The starting design is a nanobody that sits against a helical stretch of its target, the stress responsive A/B barrel domain from Paracoccus. CDR2 and CDR3 make most of the contacts, and CDR3 also reaches the neighbouring strands.

Target sequence: MLRHIVMFNLKDGVARDDPRVDKAVRMIAALPDQIDSVVEAELGWDTSRKPHSLDYATLWKFHDAEGLARYSAHPAHLAVLEATRDIFDAKIADYLLTE

Starting design: QVQLVESGGGLVQAGGSLRLSCTASGYDFSKLTMAWYRQAPGKERELVAAIFTDGATNYADSVKGRFTISRDNTKNTVSLQMDSLKPEDTAVYYCNAVLVEDYDLDVDQFWGQGTQVTVSS

A model of the two together, with the target as the first chain:
Amino acid sequence: MLRHIVMFNLKDGVARDDPRVDKAVRMIAALPDQIDSVVEAELGWDTSRKPHSLDYATLWKFHDAEGLARYSAHPAHLAVLEATRDIFDAKIADYLLTE
Amino acid sequence: QVQLVESGGGLVQAGGSLRLSCTASGYDFSKLTMAWYRQAPGKERELVAAIFTDGATNYADSVKGRFTISRDNTKNTVSLQMDSLKPEDTAVYYCNAVLVEDYDLDVDQFWGQGTQVTVSS
Repeated sequence: MLRHIVMFNLKDGVARDDPRVDKAVRMIAALPDQIDSVVEAELGWDTSRKPHSLDYATLWKFHDAEGLARYSAHPAHLAVLEATRDIFDAKIADYLLTE
Repeated sequence: QVQLVESGGGLVQAGGSLRLSCTASGYDFSKLTMAWYRQAPGKERELVAAIFTDGATNYADSVKGRFTISRDNTKNTVSLQMDSLKPEDTAVYYCNAVLVEDYDLDVDQFWGQGTQVTVSS
């Protein structure tokens, strides 16, 4: 099993209540129903609001690297990349699940 | 750097068939996810069908059962067989290639110049 984590910060000048942010988050939340290689997904806004906190977190699970590659190239995911490019900065972690 | 050349468009009567073809060059074709998109006048471009590097396929609901996407890695081609064509299928059809370098945020997309499909009633 493969874990894929994407952590988002809003870009400078983008408010959390910006309609583009709401639309993008809804598009991300719809991906598990559209992309059959997604085994699990967990998504959420940060509640701690500390100086070092990120804004929005996404956790994904795939069977293997092939499933992640199909997710990454999927048209629904490409639409998400277009929707997020101007409103979010992202950082990524990928690792194998030991259990 | 990936170059895509479409062919096979044209005018066809409703209920008829067409086969679109797209030849890719400039990269290892077996590593490209291939797709067809279409755009009708005054509408947004929409996905028609995709075929992934592992052979899995994805179809828009409006074309399921009528259109078939396939790939031939020995000829570097992707094809779209379009059967039971309707006037609503009239659009410019674009070949698309996706190269994933960083599995989440950094993908490259390449587009052909498009081929017109016109379905007369």

Numbering is sequential along each chain and follows no antibody scheme. CDR2 covers target Arg70, His74 and Pro75, CDR3 extends across target Ser72 and Leu78 to Ile92, and all three CDRs meet at target Ala73. All structures and binding changes here are computed, and none is confirmed by measurement. Each design mutates the parent, the best binder so far.

## Design 1: Val98Arg

Val98 in CDR3 rests against target Ala73 and Leu78. Is Val98Arg predicted to give the target a stronger partner than the parent?

No, a far weaker one is predicted, with no reliable binding pose. A long, charged side chain probably cannot fit this small nonpolar site.

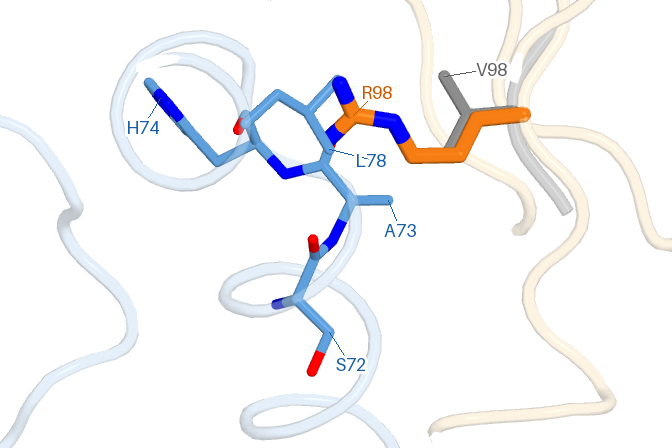
Val98Arg is laid onto the parent's pose, with the old side chain gray, the new one orange, and target Ala73 and Leu78 among the residues in blue. Each close-up shows one of several predicted models, with close polar atoms joined by dashes; the text follows the consensus of the predictions, so the two can differ.

## Design 2: Val98Phe

Val98Phe puts an aromatic ring in place of the same valine beside target Ala73 and Leu78. Would this variant be expected to bind less well than the parent?

Yes, much weaker binding is predicted, and the pose is again uncertain. Since both a charged and a nonpolar replacement fail, size is the likely problem. Val98 stays.

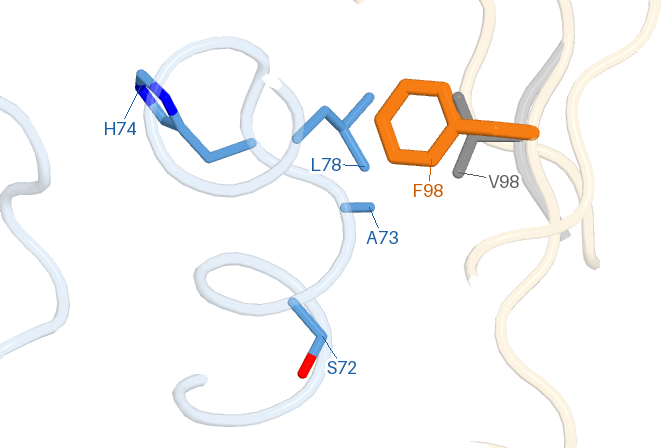
Val98Phe is overlaid on the parent's pose beside target Ala73 and Leu78.

## Design 3: Ala56Ile

Ala56 in CDR2 touches target Arg70. Is the Ala56Ile variant predicted to improve on the parent?

No, the two are roughly equal, so the parent is kept. Isoleucine also lies against target Arg70, and its extra carbons seem to add little in this setting.

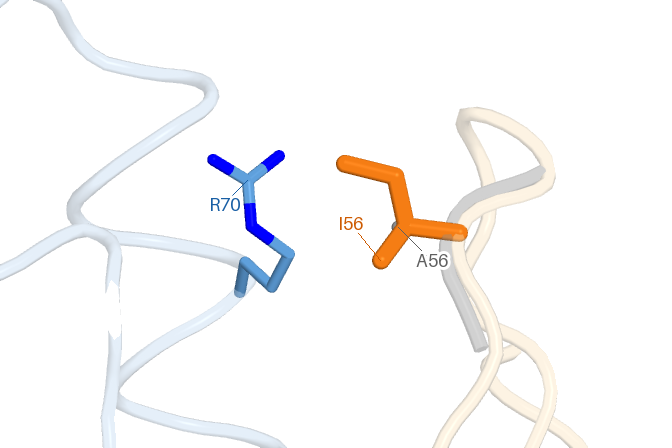
Ala56Ile is shown beside target Arg70.

## Design 4: Asn58Ser/Val100Lys

Asn58 in CDR2 hydrogen bonds to target His74, while Val100 in CDR3 contacts target Ser72 and Ala73. Is predicted binding preserved, improved, or reduced following Asn58Ser/Val100Lys?

Greatly reduced, and no dependable pose emerges. Serine may be too short for the hydrogen bond, or lysine may bring charge into a tight contact, but their effects cannot be separated.

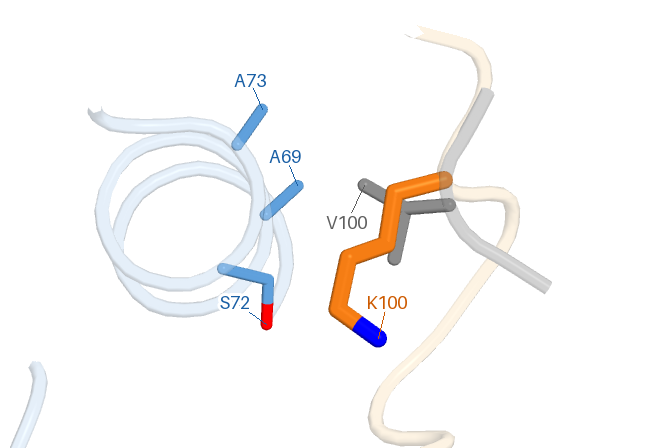
Val100Lys is shown with target Ala69, Ser72 and Ala73.

## Design 5: Phe52Trp/Tyr103Leu/Asp104Pro

Phe52 in CDR2 lies across target Arg70, Ala73, His74 and Pro75. In CDR3, Tyr103 meets target Leu68, and Asp104 has no lasting contact. Should Phe52Trp/Tyr103Leu/Asp104Pro be expected to make a stronger partner?

No, a weaker one is expected, and its placement is unresolved. Tryptophan could crowd the site, leucine could lose the tyrosine's contact, or proline could distort the loop.

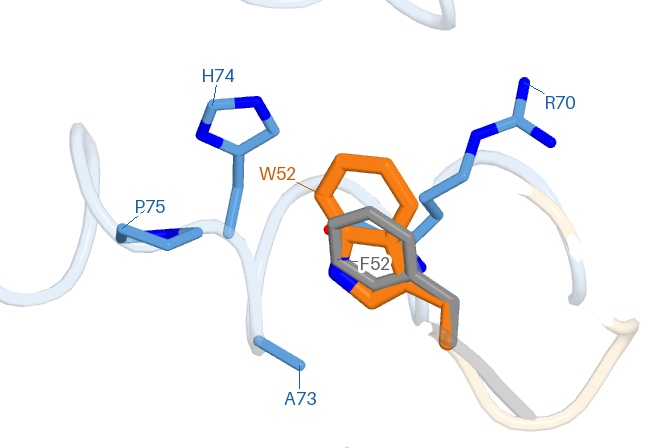
Phe52Trp is laid onto the parent's pose near target Arg70, Ala73, His74 and Pro75.

## Design 6: Val100Leu/Tyr103Phe/Asp104Val

These mutations all fall in CDR3, where Val100 touches target Ser72 and Ala73, Tyr103 touches target Leu68, and Asp104 lacks a regular partner. Is this variant expected to bind less well than the parent?

Yes, weaker binding is predicted, without a trustworthy pose to explain it. Making the loop more hydrophobic is apparently not enough, and the starting design remains the parent.

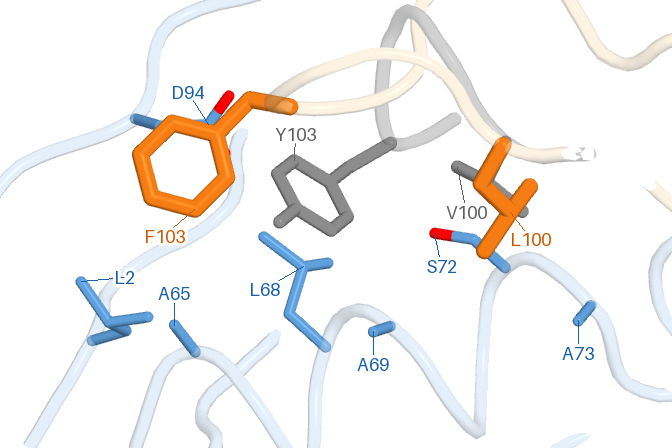
Val100Leu and Tyr103Phe appear with target Leu68, Ala69, Ser72 and Ala73.

## Design 7: Asn58Leu/Asp104Gly/Leu105Ile

Binder Asn58 hydrogen bonds to target His74, Asp104 has no stable contact, and Leu105 reaches Ala90 and Ile92 on a target strand. Is Asn58Leu/Asp104Gly/Leu105Ile predicted to be an improvement?

Yes, an improvement, and it becomes the parent. Leu58 rests on target His74 and Pro75, Gly104 grazes target Ser72 and Ile92, and Ile105 keeps the Ile92 contact. Nonpolar packing may repay the lost hydrogen bond, and glycine may let the loop approach more closely, though this design isolates neither effect.

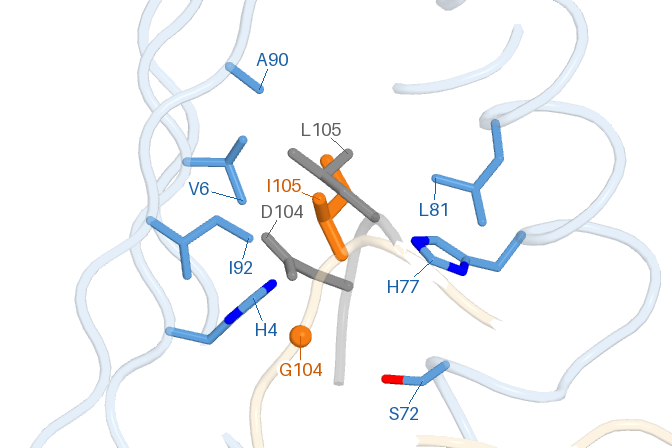
Leu105Ile and Asp104Gly are shown with target Ser72, His77, Ala90 and Ile92.

## Design 8: Thr33Ser/Phe52Ser/Val100Ala

Thr33 in CDR1 touches target Ala73, Phe52 now lies on target Arg70 and His74, and Val100 meets target Ser72 and Ala73. Does Thr33Ser/Phe52Ser/Val100Ala preserve, improve, or reduce computed binding?

It reduces it sharply, leaving no convincing pose. Every mutation shortens a side chain, so together they probably strip away much of the central packing.

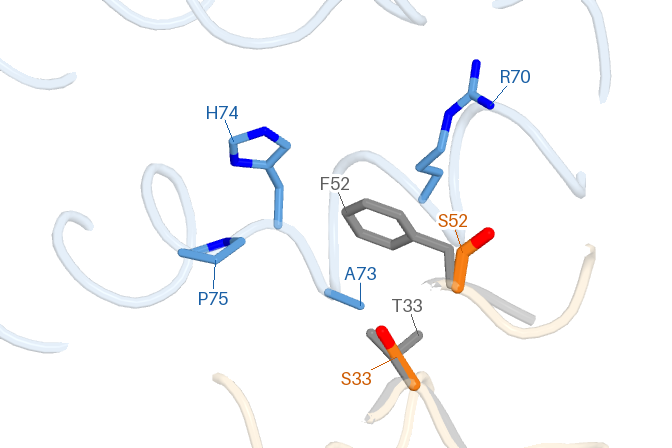
Phe52Ser and Thr33Ser are overlaid on the parent's pose by target Arg70, Ala73 and His74.

## Design 9: Phe52Asp/Asp54Tyr/Gln109Ile

Phe52 covers target Arg70 and His74. Nearby, binder Asp54 forms a salt bridge with Arg70 while sitting close to the like charge of target Glu66, and Gln109 in CDR3 touches target Leu78. Does Phe52Asp/Asp54Tyr/Gln109Ile give the target a stronger predicted partner?

No, the prediction is for a much weaker one that cannot be placed reliably. Losing the phenyl ring and the salt bridge plausibly outweighs any relief of repulsion from target Glu66. The share due to Gln109Ile is unknown.

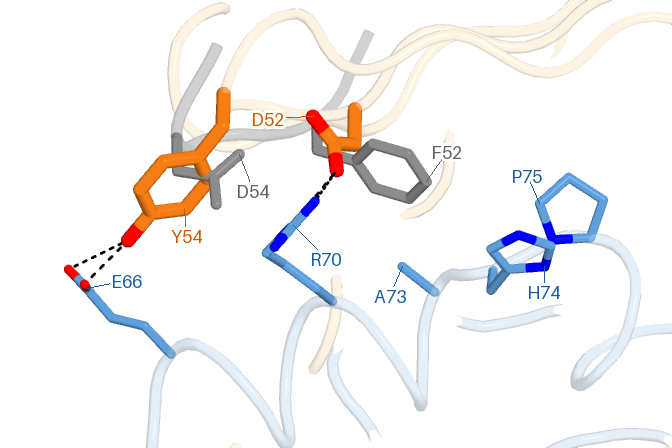
Asp54Tyr and Phe52Asp appear with target Glu66, Arg70 and His74.

## Design 10: Phe52Tyr

Phe52Tyr adds a hydroxyl to the ring that lies on target Arg70 and His74. Would a loss of binding be expected?

Yes, weaker binding is predicted, so phenylalanine stays. Tyrosine contacts target Arg70, Ala73 and His74, which does not explain the loss. One possibility is that the hydroxyl gives up water without finding a partner.

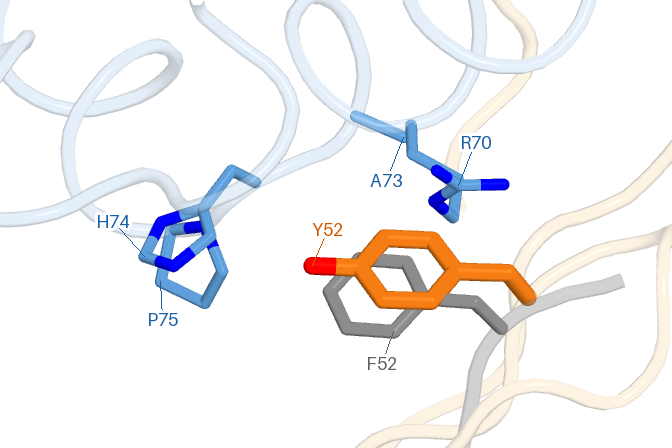
Phe52Tyr is shown against target Arg70, Ala73, His74 and Pro75.

## Design 11: Ala50Leu/Glu101Leu

Ala50 in CDR2 touches target Pro75 in the starting design, but in the current parent neither it nor Glu101 in CDR3 holds a contact. Is Ala50Leu/Glu101Leu predicted to improve on the parent?

Yes, and both mutations are carried forward. Leu50 reaches target Pro75, which binder Leu58 stops touching, and Tyr103 gains target Ala69. The larger side chain at position 50 probably fills a gap. Leu101 makes no consistent contact, though it could act indirectly through charge or loop shape.

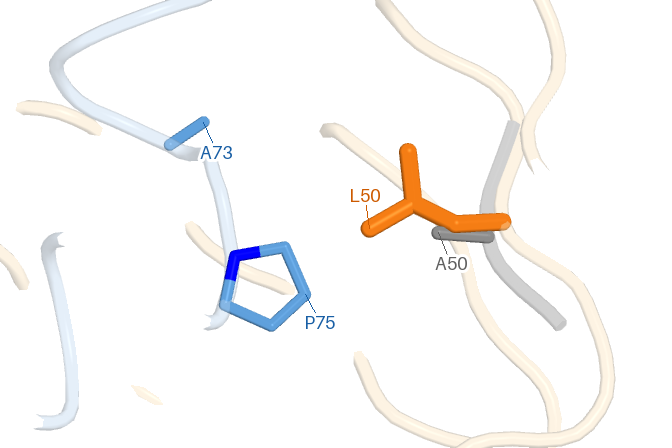
Ala50Leu is shown with target Ala73 and Pro75.

## Design 12: Leu50Tyr/Val100Ile/Tyr103Gln

Leu50 rests on target Pro75, Val100 on target Ser72 and Ala73, and Tyr103 on target Leu68 and Ala69. Is modelled binding preserved, improved, or reduced following Leu50Tyr/Val100Ile/Tyr103Gln?

Reduced, so the parent stands. Tyr50 keeps target Pro75 and hydrogen bonds to the backbone of Ala73, Ile100 adds target Ala69, and Gln103 shifts to target Ile92 and hydrogen bonds to Asp94. Binder Ala56 and Leu58 also regain target Arg70 and Pro75, respectively. These gains do not account for the result; perhaps they fail to repay the lost aromatic packing at position 103.

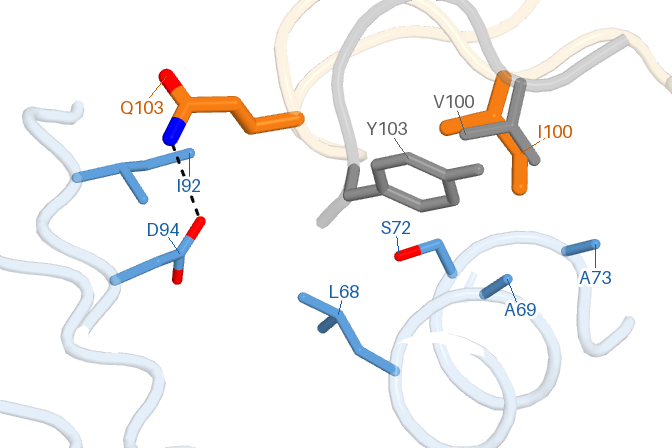
Tyr103Gln and Val100Ile appear with target Leu68, Ala69, Ile92 and Asp94.

## Design 13: Ala56Ile

In the current parent, Ala56 only brushes target Arg70. Is Ala56Ile expected to give the target a stronger partner in this background?

Yes, a stronger predicted partner, which becomes the parent. Ile56 settles against target Arg70, whose long side chain offers nonpolar surface. The mutation is neutral in design 3, where alanine already makes that contact, so the added reach probably helps only when there is a gap to close.

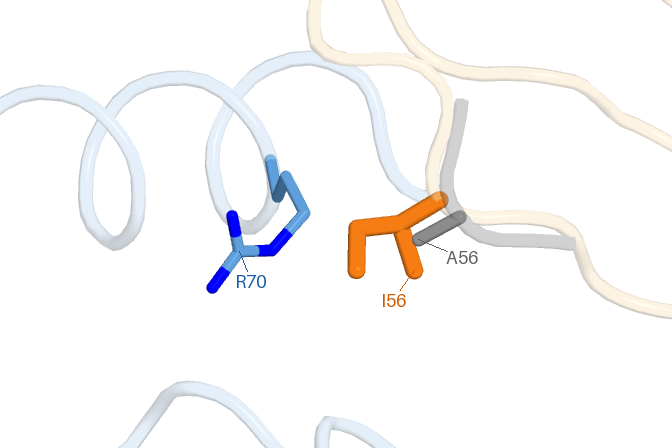
Ala56Ile is shown next to target Arg70.

## Design 14: Phe52Val/Asp106Ala

Phe52 spans target Arg70, Ala73 and His74, while Asp106 in CDR3 just skims target Leu81. Would Phe52Val/Asp106Ala be expected to bind less well than the parent?

Yes, far weaker binding is predicted, with no settled pose. Valine probably cannot cover the surface that the ring does, although Asp106Ala may contribute too.

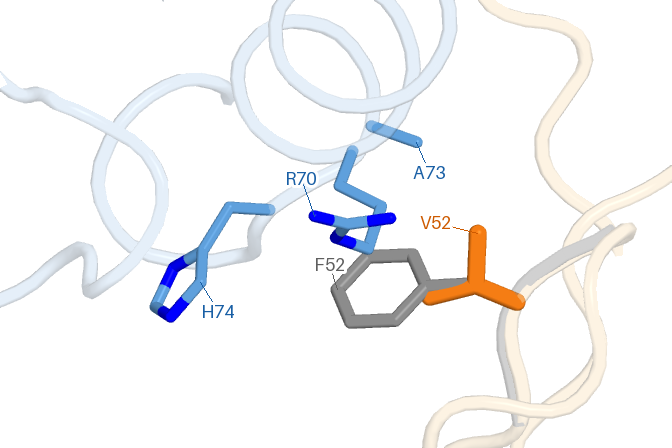
Phe52Val is laid onto the parent's pose beside target Arg70, Ala73 and His74.

## Design 15: Thr33Ala/Leu58Asp

Thr33 sits against target Ala73, and Leu58 against target His74. Is Thr33Ala/Leu58Asp predicted to be an improvement?

No, a step backward. Ala33 scarcely reaches target Ala73, and Asp58 holds no contact. Packing thins at both sites, and either could underlie the decline.

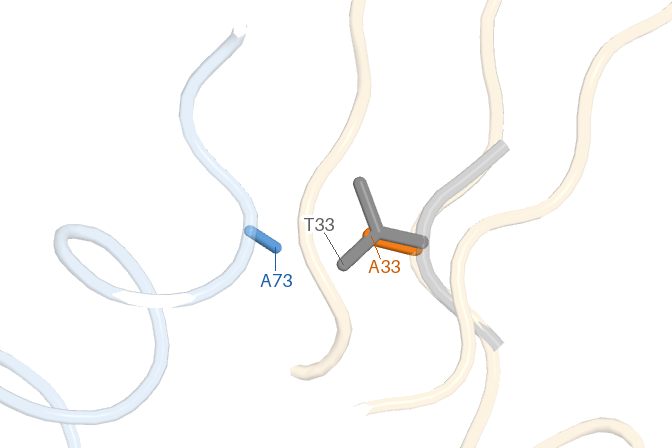
Thr33Ala is shown beside target Ala73.

## Design 16: Thr33Met/Gly104Asp

Thr33 touches target Ala73, and the backbone of Gly104 now hydrogen bonds to target Ser72 and His77. Is predicted binding preserved, improved, or reduced following Thr33Met/Gly104Asp?

Greatly reduced. Met33 still meets target Ala73. Asp104 hydrogen bonds to target His4 and His77 and presses against Val6 and Tyr71, but the glycine's backbone bonds are gone. Burying a charge in this partly nonpolar pocket may be costly, as may methionine's bulk.

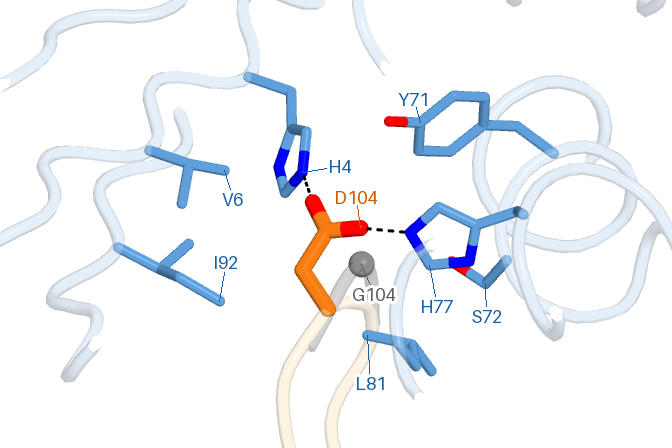
Gly104Asp is shown with target His4, Val6, Tyr71, Ser72 and His77.

## What the target wants

Design 13 is the best overall and is predicted to bind far better than the start. It carries Ala50Leu/Ala56Ile/Asn58Leu/Glu101Leu/Asp104Gly/Leu105Ile, and its interface is modelled with confidence.

Final design: QVQLVESGGGLVQAGGSLRLSCTASGYDFSKLTMAWYRQAPGKERELVALIFTDGITLYADSVKGRFTISRDNTKNTVSLQMDSLKPEDTAVYYCNAVLVLDYGIDVDQFWGQGTQVTVSS

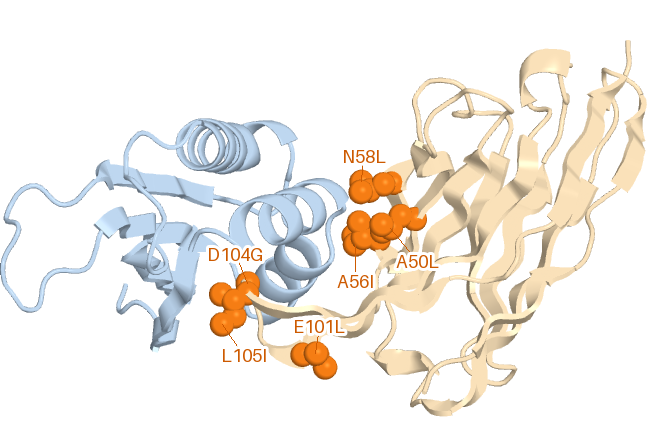
The final complex shows the target in pale blue and the binder in pale orange, with side chains that differ from the start as orange spheres.

The predictions favor closely fitted, mostly nonpolar side chains along the target surface from Arg70 to Leu78. In CDR2, that means Phe52 over target Arg70, Ala73 and His74, with Leu50, Ile56 and Leu58 meeting target Pro75, Arg70 and His74, respectively. Asp54 supplies a salt bridge to target Arg70. Around target Ala73, they favor the compact, branched Thr33, Val98 and Val100.

Elsewhere in CDR3, the favored design has aromatic Tyr103 on target Leu68 and Ala69, Gly104 offering its backbone to target Ser72 and His77, Ile105 on target Val6 and Ile92, and Val107 and Gln109 on target Leu78. Only positions 52, 56 and 98 are tested singly, so the other preferences are less certain.

The predictions disfavor bulk at position 98 and every tested replacement of Phe52, even tyrosine. More tentatively, they disfavor trimming the central side chains, placing charge at positions 58, 100 or 104, and trading aromatic packing for extra hydrogen bonds.